# A nanobody against a bacterial DUF1476 domain-containing protein

The starting design is a 117-residue nanobody that sits against a largely helical surface of its target, a bacterial DUF1476 domain-containing protein.

Target sequence: MSSFNDRKDAFENKFAHDEGLRFRVEARTCKLFGLWVAEQLGLNGADATTYAGEVVAANLEEAGFDDVKRKVRPDIDAKGLDISDHMLDTMLDQFAQTAKEQIMAE

Starting nanobody: QLQLVESGGGLVQAGGSMRLSCAASGFASDFLVGWHRQAPGKQRELVAKIYKGWTAYDDSVKGRFTISRDNTKNTVYLQMNSLKVEDTAVYYCAALQISSTGVPQYWGQGTQVTVSS

Predicted complex (target, then binder):
């Protein structure tokens, strides 16, 4: 049985070359990120799930997460939350890694 | 669990048009649906995706392909115009259930599109 590190290395290699896997990982990243933002906005339950879906919808233009950041920025500012663009980038990177780990474990 | 059924493929001459359909009985509006294709000897690639009213396209098909959704028929379409021989591939519909905690992914069986010169 492969060690976790061997399996992680194999997964990262597959991720680099498998667009179907990237398709799923990107969507899960945006959902996780959207749920996190929803929590910061005070949303819960179905409202949080709906918000996360809107974040996923924002990430349908090509490349990167700029559209996602543009989607959430007005909502964050309207609530007076002190969440910088750097923090958003950090959270997106963290959730991208979490999404990969979750999918690898499936 | 969710069964996606592609249809509409076949043989078409270069410059022609074809519409693919992807249908499922449990196809709720909260699914992210992508059309993917795999040409012989090549890796599968995403060509278009749709979530609610939002769409995105691979550069190789922009302006020629249009993805759309009819919620009353639980069907997602790929309208392919100005077809090129390079578009020859098996086309797959894939869906991600965004509302589900695990964001499960479902694939159809594929439909062959062959573009002849």
């Amino acid at each position: 049985m492969s060690s976790f590190n061997d399996r992680k290395d194999a997964f990262e290699n597959k991720f680099a070359h498998d667009e179907g896997l990237r398709f799923r990982v990107e969507a899960r990243t945006c959902k996780l990120f959207g749920l996190w933002v929803a929590e910061q906005l005070g949303l819960n339950g179905a409202d949080a799930t709906t918000y996360a879906g809107e974040v996923v919808a924002a990430n349908l233009e090509e490349a990167g997460f700029d559209d996602v950041k543009r989607k959430v920025r007005p909502d964050i500012d309207a609530k007076g939350l002190d969440i910088s663009d750097h923090m958003l980038d950090t959270m997106l990177d963290q959730f991208a890694q979490t999404a990969k780990e979750q999918i690898m474990a499936e | 669990q969710l069964q996606l059924v592609e249809s509409g493929g076949g043989l078409v001459q270069a410059g022609g048009s074809m519409r693919l359909s992807c249908a499922a009985s449990g196809f709720a509006s909260d699914f992210l649906v992508g059309w993917h294709r795999q040409a012989p000897g090549k890796q599968r690639e995403l060509v278009a995706k749709i979530y609610k009213g939002w769409t995105a396209y691979d550069d190789s098909v922009k302006g020629r392909f249009t993805i759309s959704r009819d919620n009353t028929k639980n069907t997602v379409y790929l309208q392919m115009n100005s077809l090129k021989v390079e578009d020859t591939a098996v086309y797959y519909c894939a869906a991600l259930q965004i509302s589900s905690t695990g964001v499960p992914q479902y694939w159809g069986q594929g439909t062959q599109v062959t573009v002849s010169s």

All structures and binding effects described here come from computation, not measurement. Residues are numbered sequentially along each chain, without an antibody numbering scheme.

The binder's Leu32, His36, Leu46, Lys49 and Leu96 gather around target Phe23, while His36 and the Leu46 backbone hydrogen-bond to target Glu19. The CDR2 loop covers a nonpolar patch formed by target Gly53, Val56, Ala57 and Leu60. The CDR3 loop makes backbone hydrogen bonds to target Arg24, Arg28 and Lys31. Each variant is made from the running best and ranked against it.

## Round 1: K49L

K49L is predicted to destabilize the complex. In CDR2, Lys49 lies against target Phe23 and Leu60, but the leucine variant cannot be placed with confidence. Lysine's reach or its polar tip may matter even beside these nonpolar partners. The starting design stays.

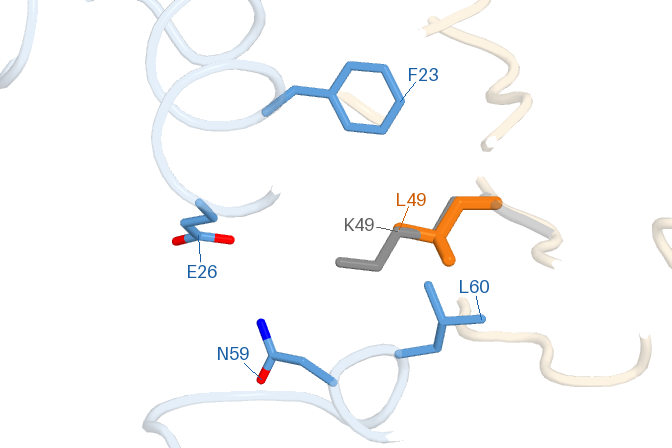
K49L laid onto the earlier pose, with the old side chain gray, the new one orange, and target Phe23, Glu26, Asn59 and Leu60 blue. Throughout, dashed lines are the polar contacts of just the one model drawn; the text counts only contacts that most of the models share.

## Round 2: Y57V and V103L

Once Y57V and V103L are introduced, the modelled interaction persists about as before. Binder position 57 has no steady contact in either form. In CDR3, Leu103 meets target Ala27, Arg28 and Lys31 but lacks valine's backbone hydrogen bond to Arg24, possibly an even trade. Neither mutation is kept.

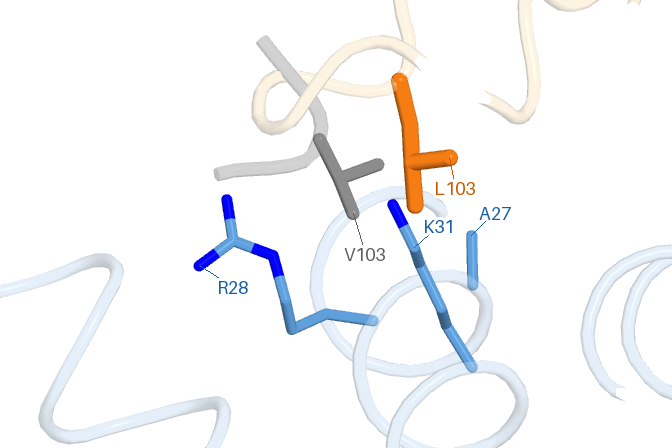
V103L beside target Ala27, Arg28 and Lys31.

## Round 3: K49V and W54K

The predicted grip of the K49V and W54K variant loosens. It replaces two CDR2 residues that touch target Leu60, with Lys49 also meeting Phe23 and Trp54 meeting Ala57. No reliable pose emerges to show which change costs more, and both are dropped.

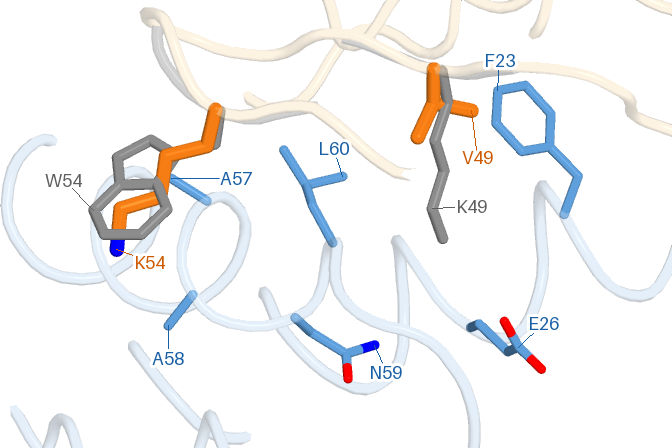
K49V and W54K laid onto the earlier pose, near target Phe23, Ala57 and Leu60.

## Round 4: I98R

Computed affinity is compromised by I98R. In CDR3, Ile98 rests on target Val56 and hydrogen-bonds through its backbone to target Lys31. The variant's placement is uncertain, but a long cation plausibly suits neither a nonpolar partner nor a nearby lysine. Ile98 remains.

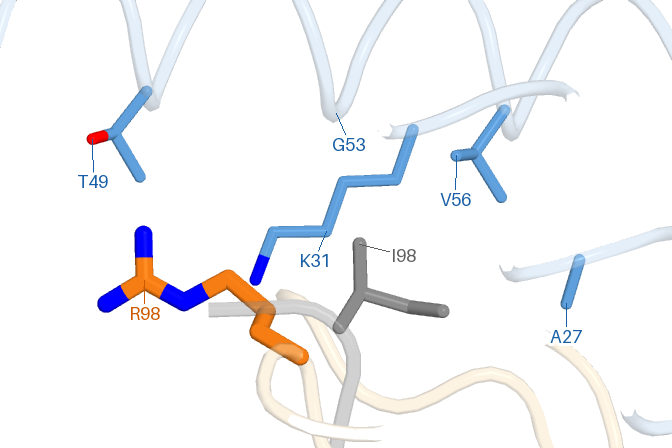
I98R laid onto the earlier pose, near target Ala27, Lys31 and Val56.

## Round 5: A56L and Q105W

Together, A56L and Q105W are expected to impair binding. Binder Ala56 sits against target Leu60, and binder Gln105 against target Arg24. Both replacements are bulkier, so crowding is possible, although there is no dependable pose to confirm it. The pair is set aside.

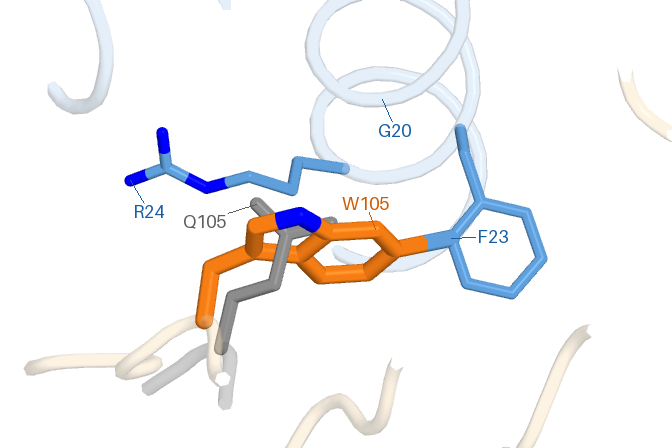
Q105W beside target Gly20, Phe23 and Arg24.

## Round 6: Y51F and W54A

Y51F with W54A is predicted to stabilize the complex greatly. Phe51 covers target Gly53, Val56, Ala57 and Leu60 as tyrosine did, and Ala54 still meets Ala57 and Leu60, though binder Ala56 loses its packing on Leu60.

Removing a hydroxyl may spare the cost of burying a polar group on a nonpolar patch, and removing the indole may let CDR2 settle more comfortably. The two effects are not separated here. This variant becomes the running best.

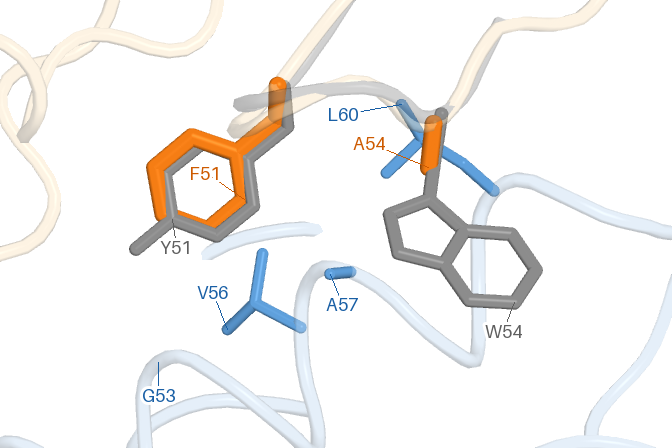
Y51F and W54A beside target Gly53, Val56, Ala57 and Leu60.

## Round 7: T101Y

Once T101Y is introduced, the computed interaction weakens sharply. This CDR3 position only grazes target Lys31 before and after. Binder Ala56 regains target Leu60, but Gly102 loses its backbone hydrogen bond to target Arg28, and His36 its packing on target Glu19. The ring may disturb the loop while adding little of its own, and it is not kept.

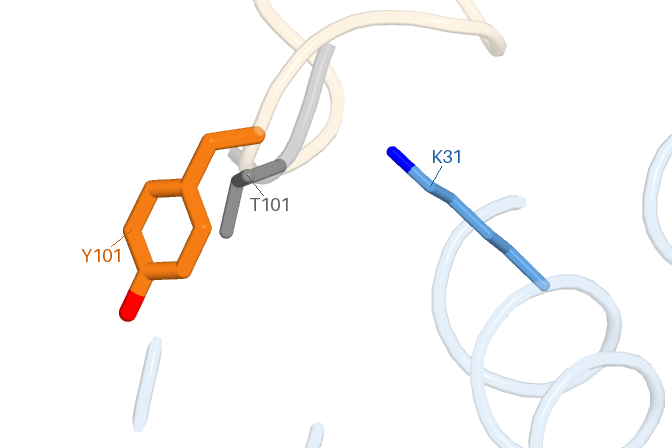
T101Y beside target Lys31.

## Round 8: L32A and I98V

The modelled grip of the L32A and I98V variant loosens markedly. Binder Leu32, in CDR1, contacts target Phe23 and Leu60, while Ile98 contacts target Val56. Shortening both presumably removes useful nonpolar packing, though the variant has no trustworthy pose. Both original residues stay.

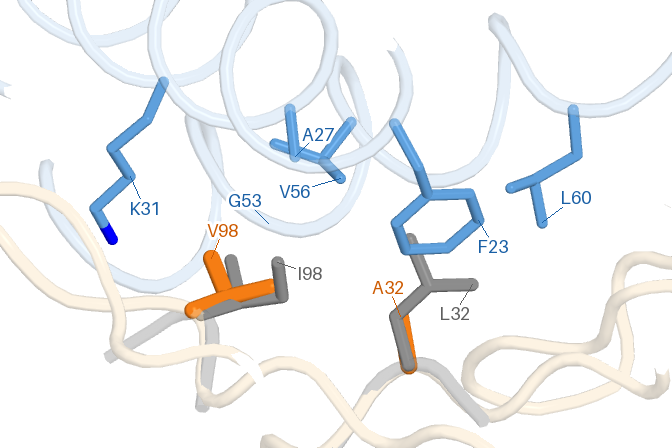
L32A and I98V near target Phe23, Lys31, Val56 and Leu60.

## Round 9: F51Y and P104K

F51Y with P104K is expected to impair binding severely. The first returns a hydroxyl to the ring on the nonpolar patch. The second replaces a rigid CDR3 proline that brushes target Arg24 with a flexible residue of the same charge as that arginine. Either could be costly, and the new pose is unresolved. Neither is retained.

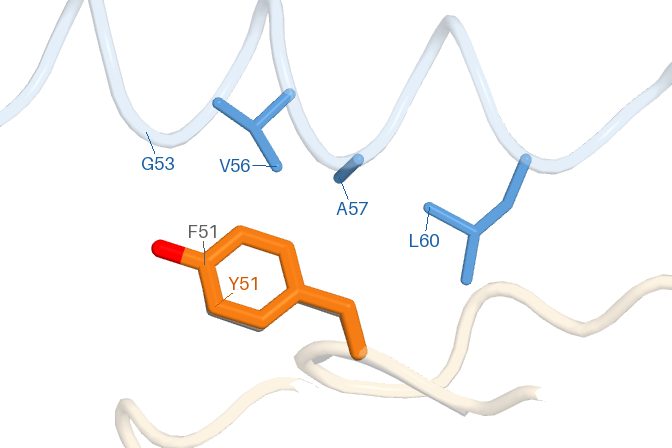
F51Y beside target Gly53, Val56, Ala57 and Leu60.

## Round 10: Q97D

Q97D is predicted to improve binding. The contacts do not explain why: neither residue at this CDR3 position steadily touches the target, while binder Leu32 loses target Leu60 and Ser99 loses a backbone hydrogen bond to target Lys31. Longer-range attraction to the target's basic residues is one possibility. Asp97 joins the running best.

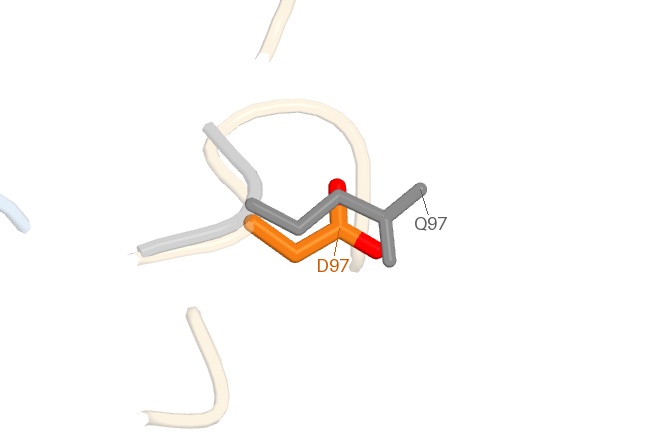
Q97D, with no target residue close enough to be drawn.

## Round 11: K49V and G102F

K49V with G102F strongly destabilizes the modelled complex. Lys49 lies on target Phe23 and Leu60, and the Gly102 backbone now bonds to target Arg24 and Arg28. No convincing pose is found, but valine may lack the reach, and phenylalanine may resist a loop shape that glycine allows. Both are discarded.

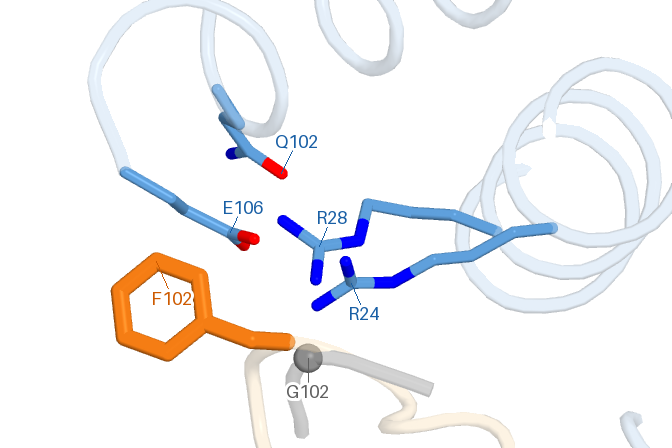
G102F near target Arg24, Arg28, Gln102 and Glu106.

## Round 12: F51L and S99A

With F51L and S99A in place, the predicted interaction weakens. Leu51 keeps target Val56, Ala57 and Leu60 but misses Gly53, suggesting that a ring covers the patch better. Ala99 makes a backbone hydrogen bond to target Lys31, which serine only skimmed. Binder Leu32 regains target Leu60, but Leu46 loses its bond to target Glu19. The running best stands.

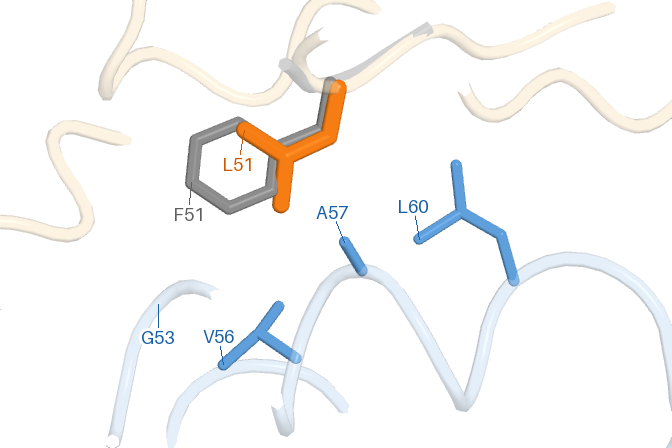
F51L beside target Gly53, Val56, Ala57 and Leu60.

## Round 13: L96E and V103E

The computed grip of the L96E and V103E variant loosens greatly. Leu96 had packed against target Phe23 and Arg24, and Val103 had engaged target Arg24 and Arg28. In a shifted pose, Glu96 and Glu103 form salt bridges with target Lys31 and Arg24, respectively.

However, binder Glu103 and Glu45 approach the like charges of target Glu106 and Asp18. Binder Leu32 and His36 leave target Phe23, and His36 loses its bond to Glu19. The new bridges apparently cannot repay these costs, and the pair is dropped.

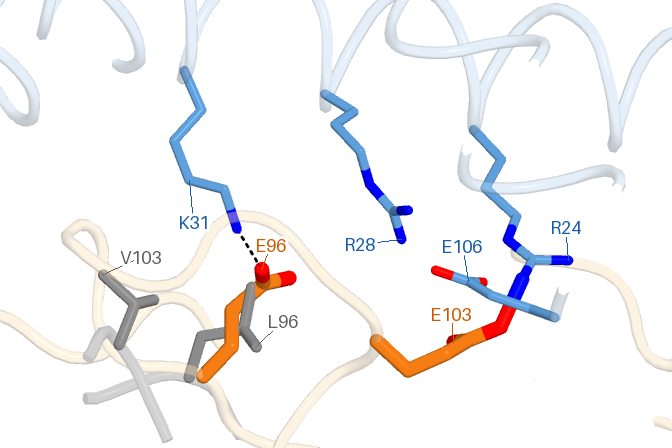
L96E and V103E, with the old binder laid onto the new pose, near target Arg24, Arg28, Lys31 and Glu106.

## Round 14: G102Y

Predicted affinity is compromised by G102Y. Tyrosine keeps the backbone bond to target Arg28 and leans on target Arg28 and Gln102, and packing is added elsewhere too. Yet the position's bond to target Arg24 disappears, as does that from His36 to target Glu19. These losses may outweigh the extra packing, and Gly102 stays.

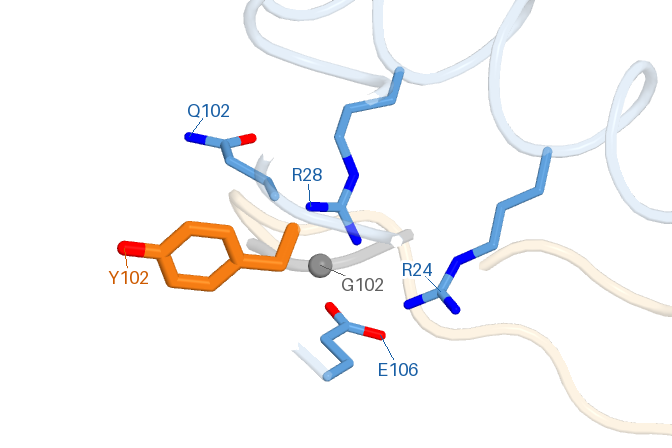
G102Y near target Arg24, Arg28, Gln102 and Glu106.

## Round 15: L96I

L96I is expected to impair binding greatly. Isoleucine retains target Phe23 and Arg24 and adds Ala27. Binder Leu32 regains target Leu60, while Leu46 loses its bond to target Glu19. These modest changes hardly explain so large an effect, although branching nearer the backbone might strain the base of CDR3. Leu96 is retained.

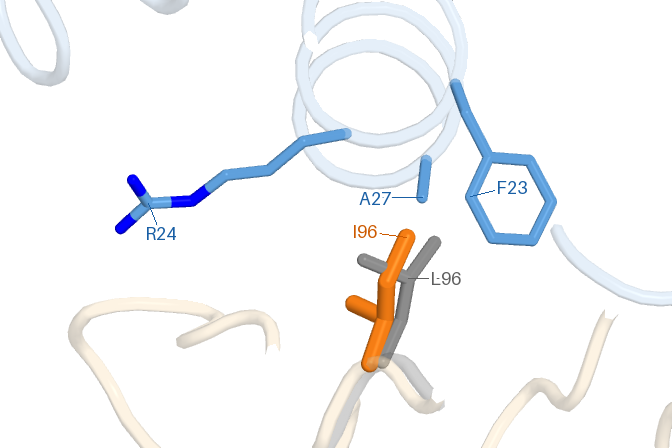
L96I beside target Phe23, Arg24 and Ala27.

## Round 16: S99E and T101L

S99E with T101L is predicted to destabilize the complex severely. Glu99, like serine, scarcely reaches the target. Leu101 turns threonine's glancing contacts into packing on target Arg28, Lys31 and Leu32, with a backbone bond to Arg28. However, binder Ser100, Gly102 and Val103 lose backbone bonds to target Lys31, Arg28 and Arg24, respectively. That network seems the more valuable, and neither mutation is kept.

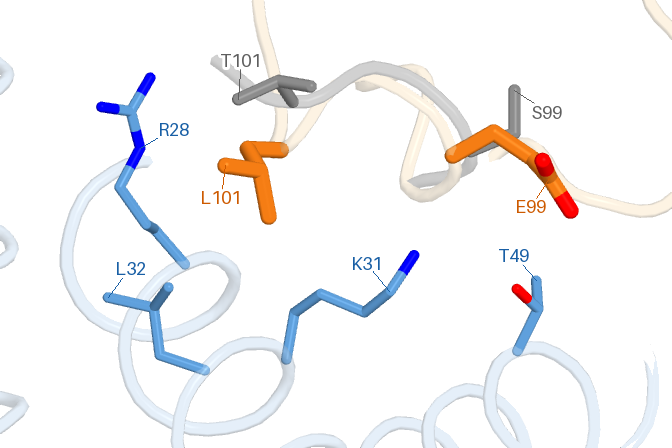
S99E and T101L near target Arg28, Lys31, Leu32 and Thr49.

## Round 17: T55Y

Once T55Y is introduced, the computed interaction is essentially unaltered. In CDR2, Thr55 brushes target Leu60, and tyrosine adds only a faint touch on target Glu61. The position seems too peripheral for the ring to contribute, and threonine stays.

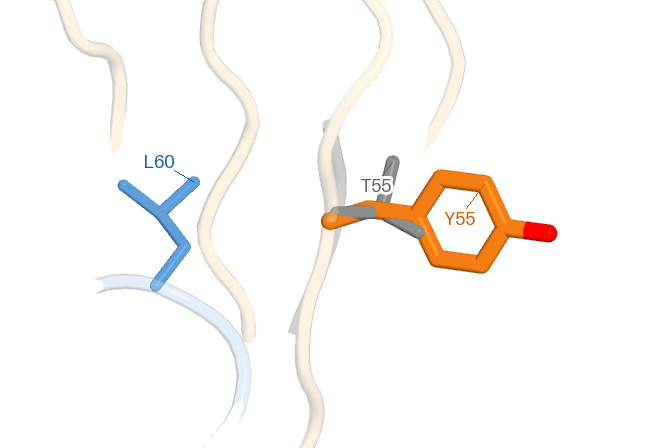
T55Y beside target Leu60.

## Round 18: A56G and T101Q

The predicted grip of the A56G and T101Q variant tightens. Gly56 only grazes target Leu60, against which alanine packs in the running best, and Gln101 touches target Arg28 and Lys31 as lightly as threonine. The contacts leave the gain unexplained. Glycine might ease the fit of CDR2, or flexible, polar glutamine might suit CDR3. Both are carried forward.

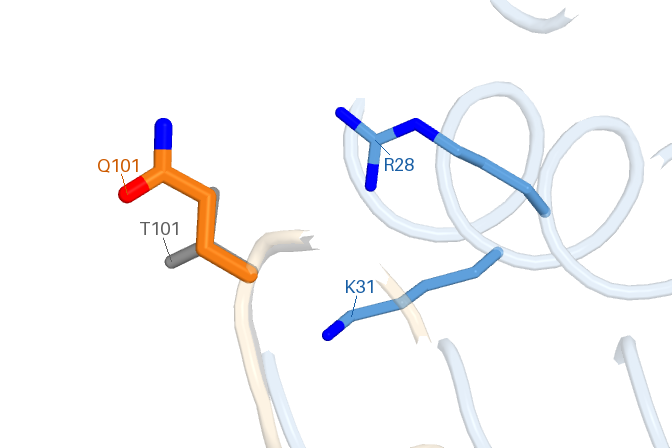
T101Q beside target Arg28 and Lys31.

## Round 19: V33P and T55V

Modelled affinity is compromised by V33P with T55V. Pro33 loses valine's slight contact with target Phe23, while position 55 remains marginal. Binder His36 loses its hold on target Glu19 and Phe23, and Arg44 its salt bridge to target Asp18. Although Lys52 gains target Gly53, binder Glu45 and Asp58 approach the like-charged target Glu19. Proline may distort the strand leading to His36. The pair is set aside.

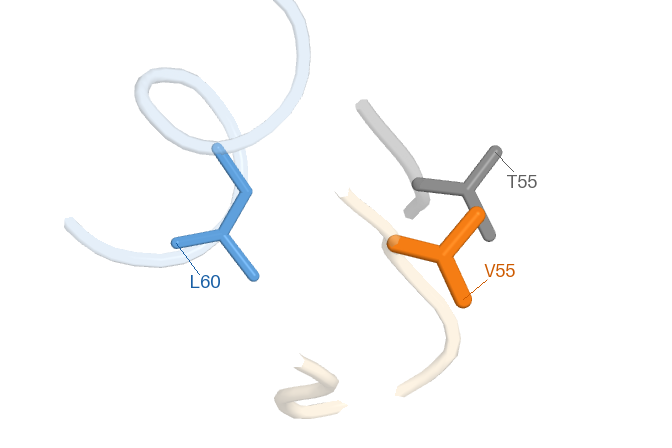
T55V beside target Leu60.

## The resulting design

The best design overall is that of round 18, carrying Y51F, W54A, A56G, Q97D and T101Q. Its predicted binding is far better than that of the start, and its interface is modelled with confidence.

Final nanobody: QLQLVESGGGLVQAGGSMRLSCAASGFASDFLVGWHRQAPGKQRELVAKIFKGATGYDDSVKGRFTISRDNTKNTVYLQMNSLKVEDTAVYYCAALDISSQGVPQYWGQGTQVTVSS

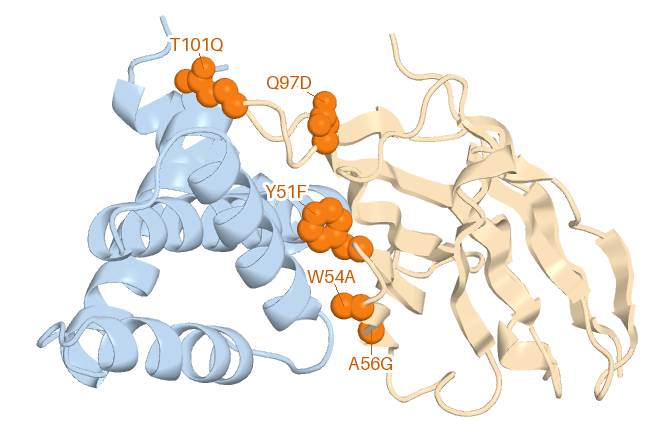
The whole final complex, with the target pale blue, the binder pale orange and side chains that differ from the start as orange spheres.

## What this target wants from a binder

The predictions favor closely fitted cover for two nonpolar sites. Around target Phe23, the binder supplies Leu32, His36, Leu46, Lys49 and Leu96. Shape appears to matter as much as hydrophobicity, since leucine does not replace Lys49 and even isoleucine does not replace Leu96. On the patch around target Val56 and Leu60, the favored arrangement pairs an aromatic Phe51 with a small Ala54, with nonpolar Ile98 alongside.

Polar contacts flank this core. Binder His36 and the Leu46 backbone hydrogen-bond to target Glu19, and Arg44 forms salt bridges with target Asp18 and Glu19. Target Arg24 and Lys31 are held by the backbone of binder residues 98, 100, 102 and 103, with glycine preferred at 102. The predictions also favor acidic Asp97, outside direct contact, and Gly56 together with polar Gln101.

They disfavor aromatic rings at binder positions 101 and 102, arginine at 98, and glutamates placed together at 96 and 103. Added packing or salt bridges bring no predicted gain here when they displace the hydrogen bonds to target Glu19 or the backbone bonds to target Arg24.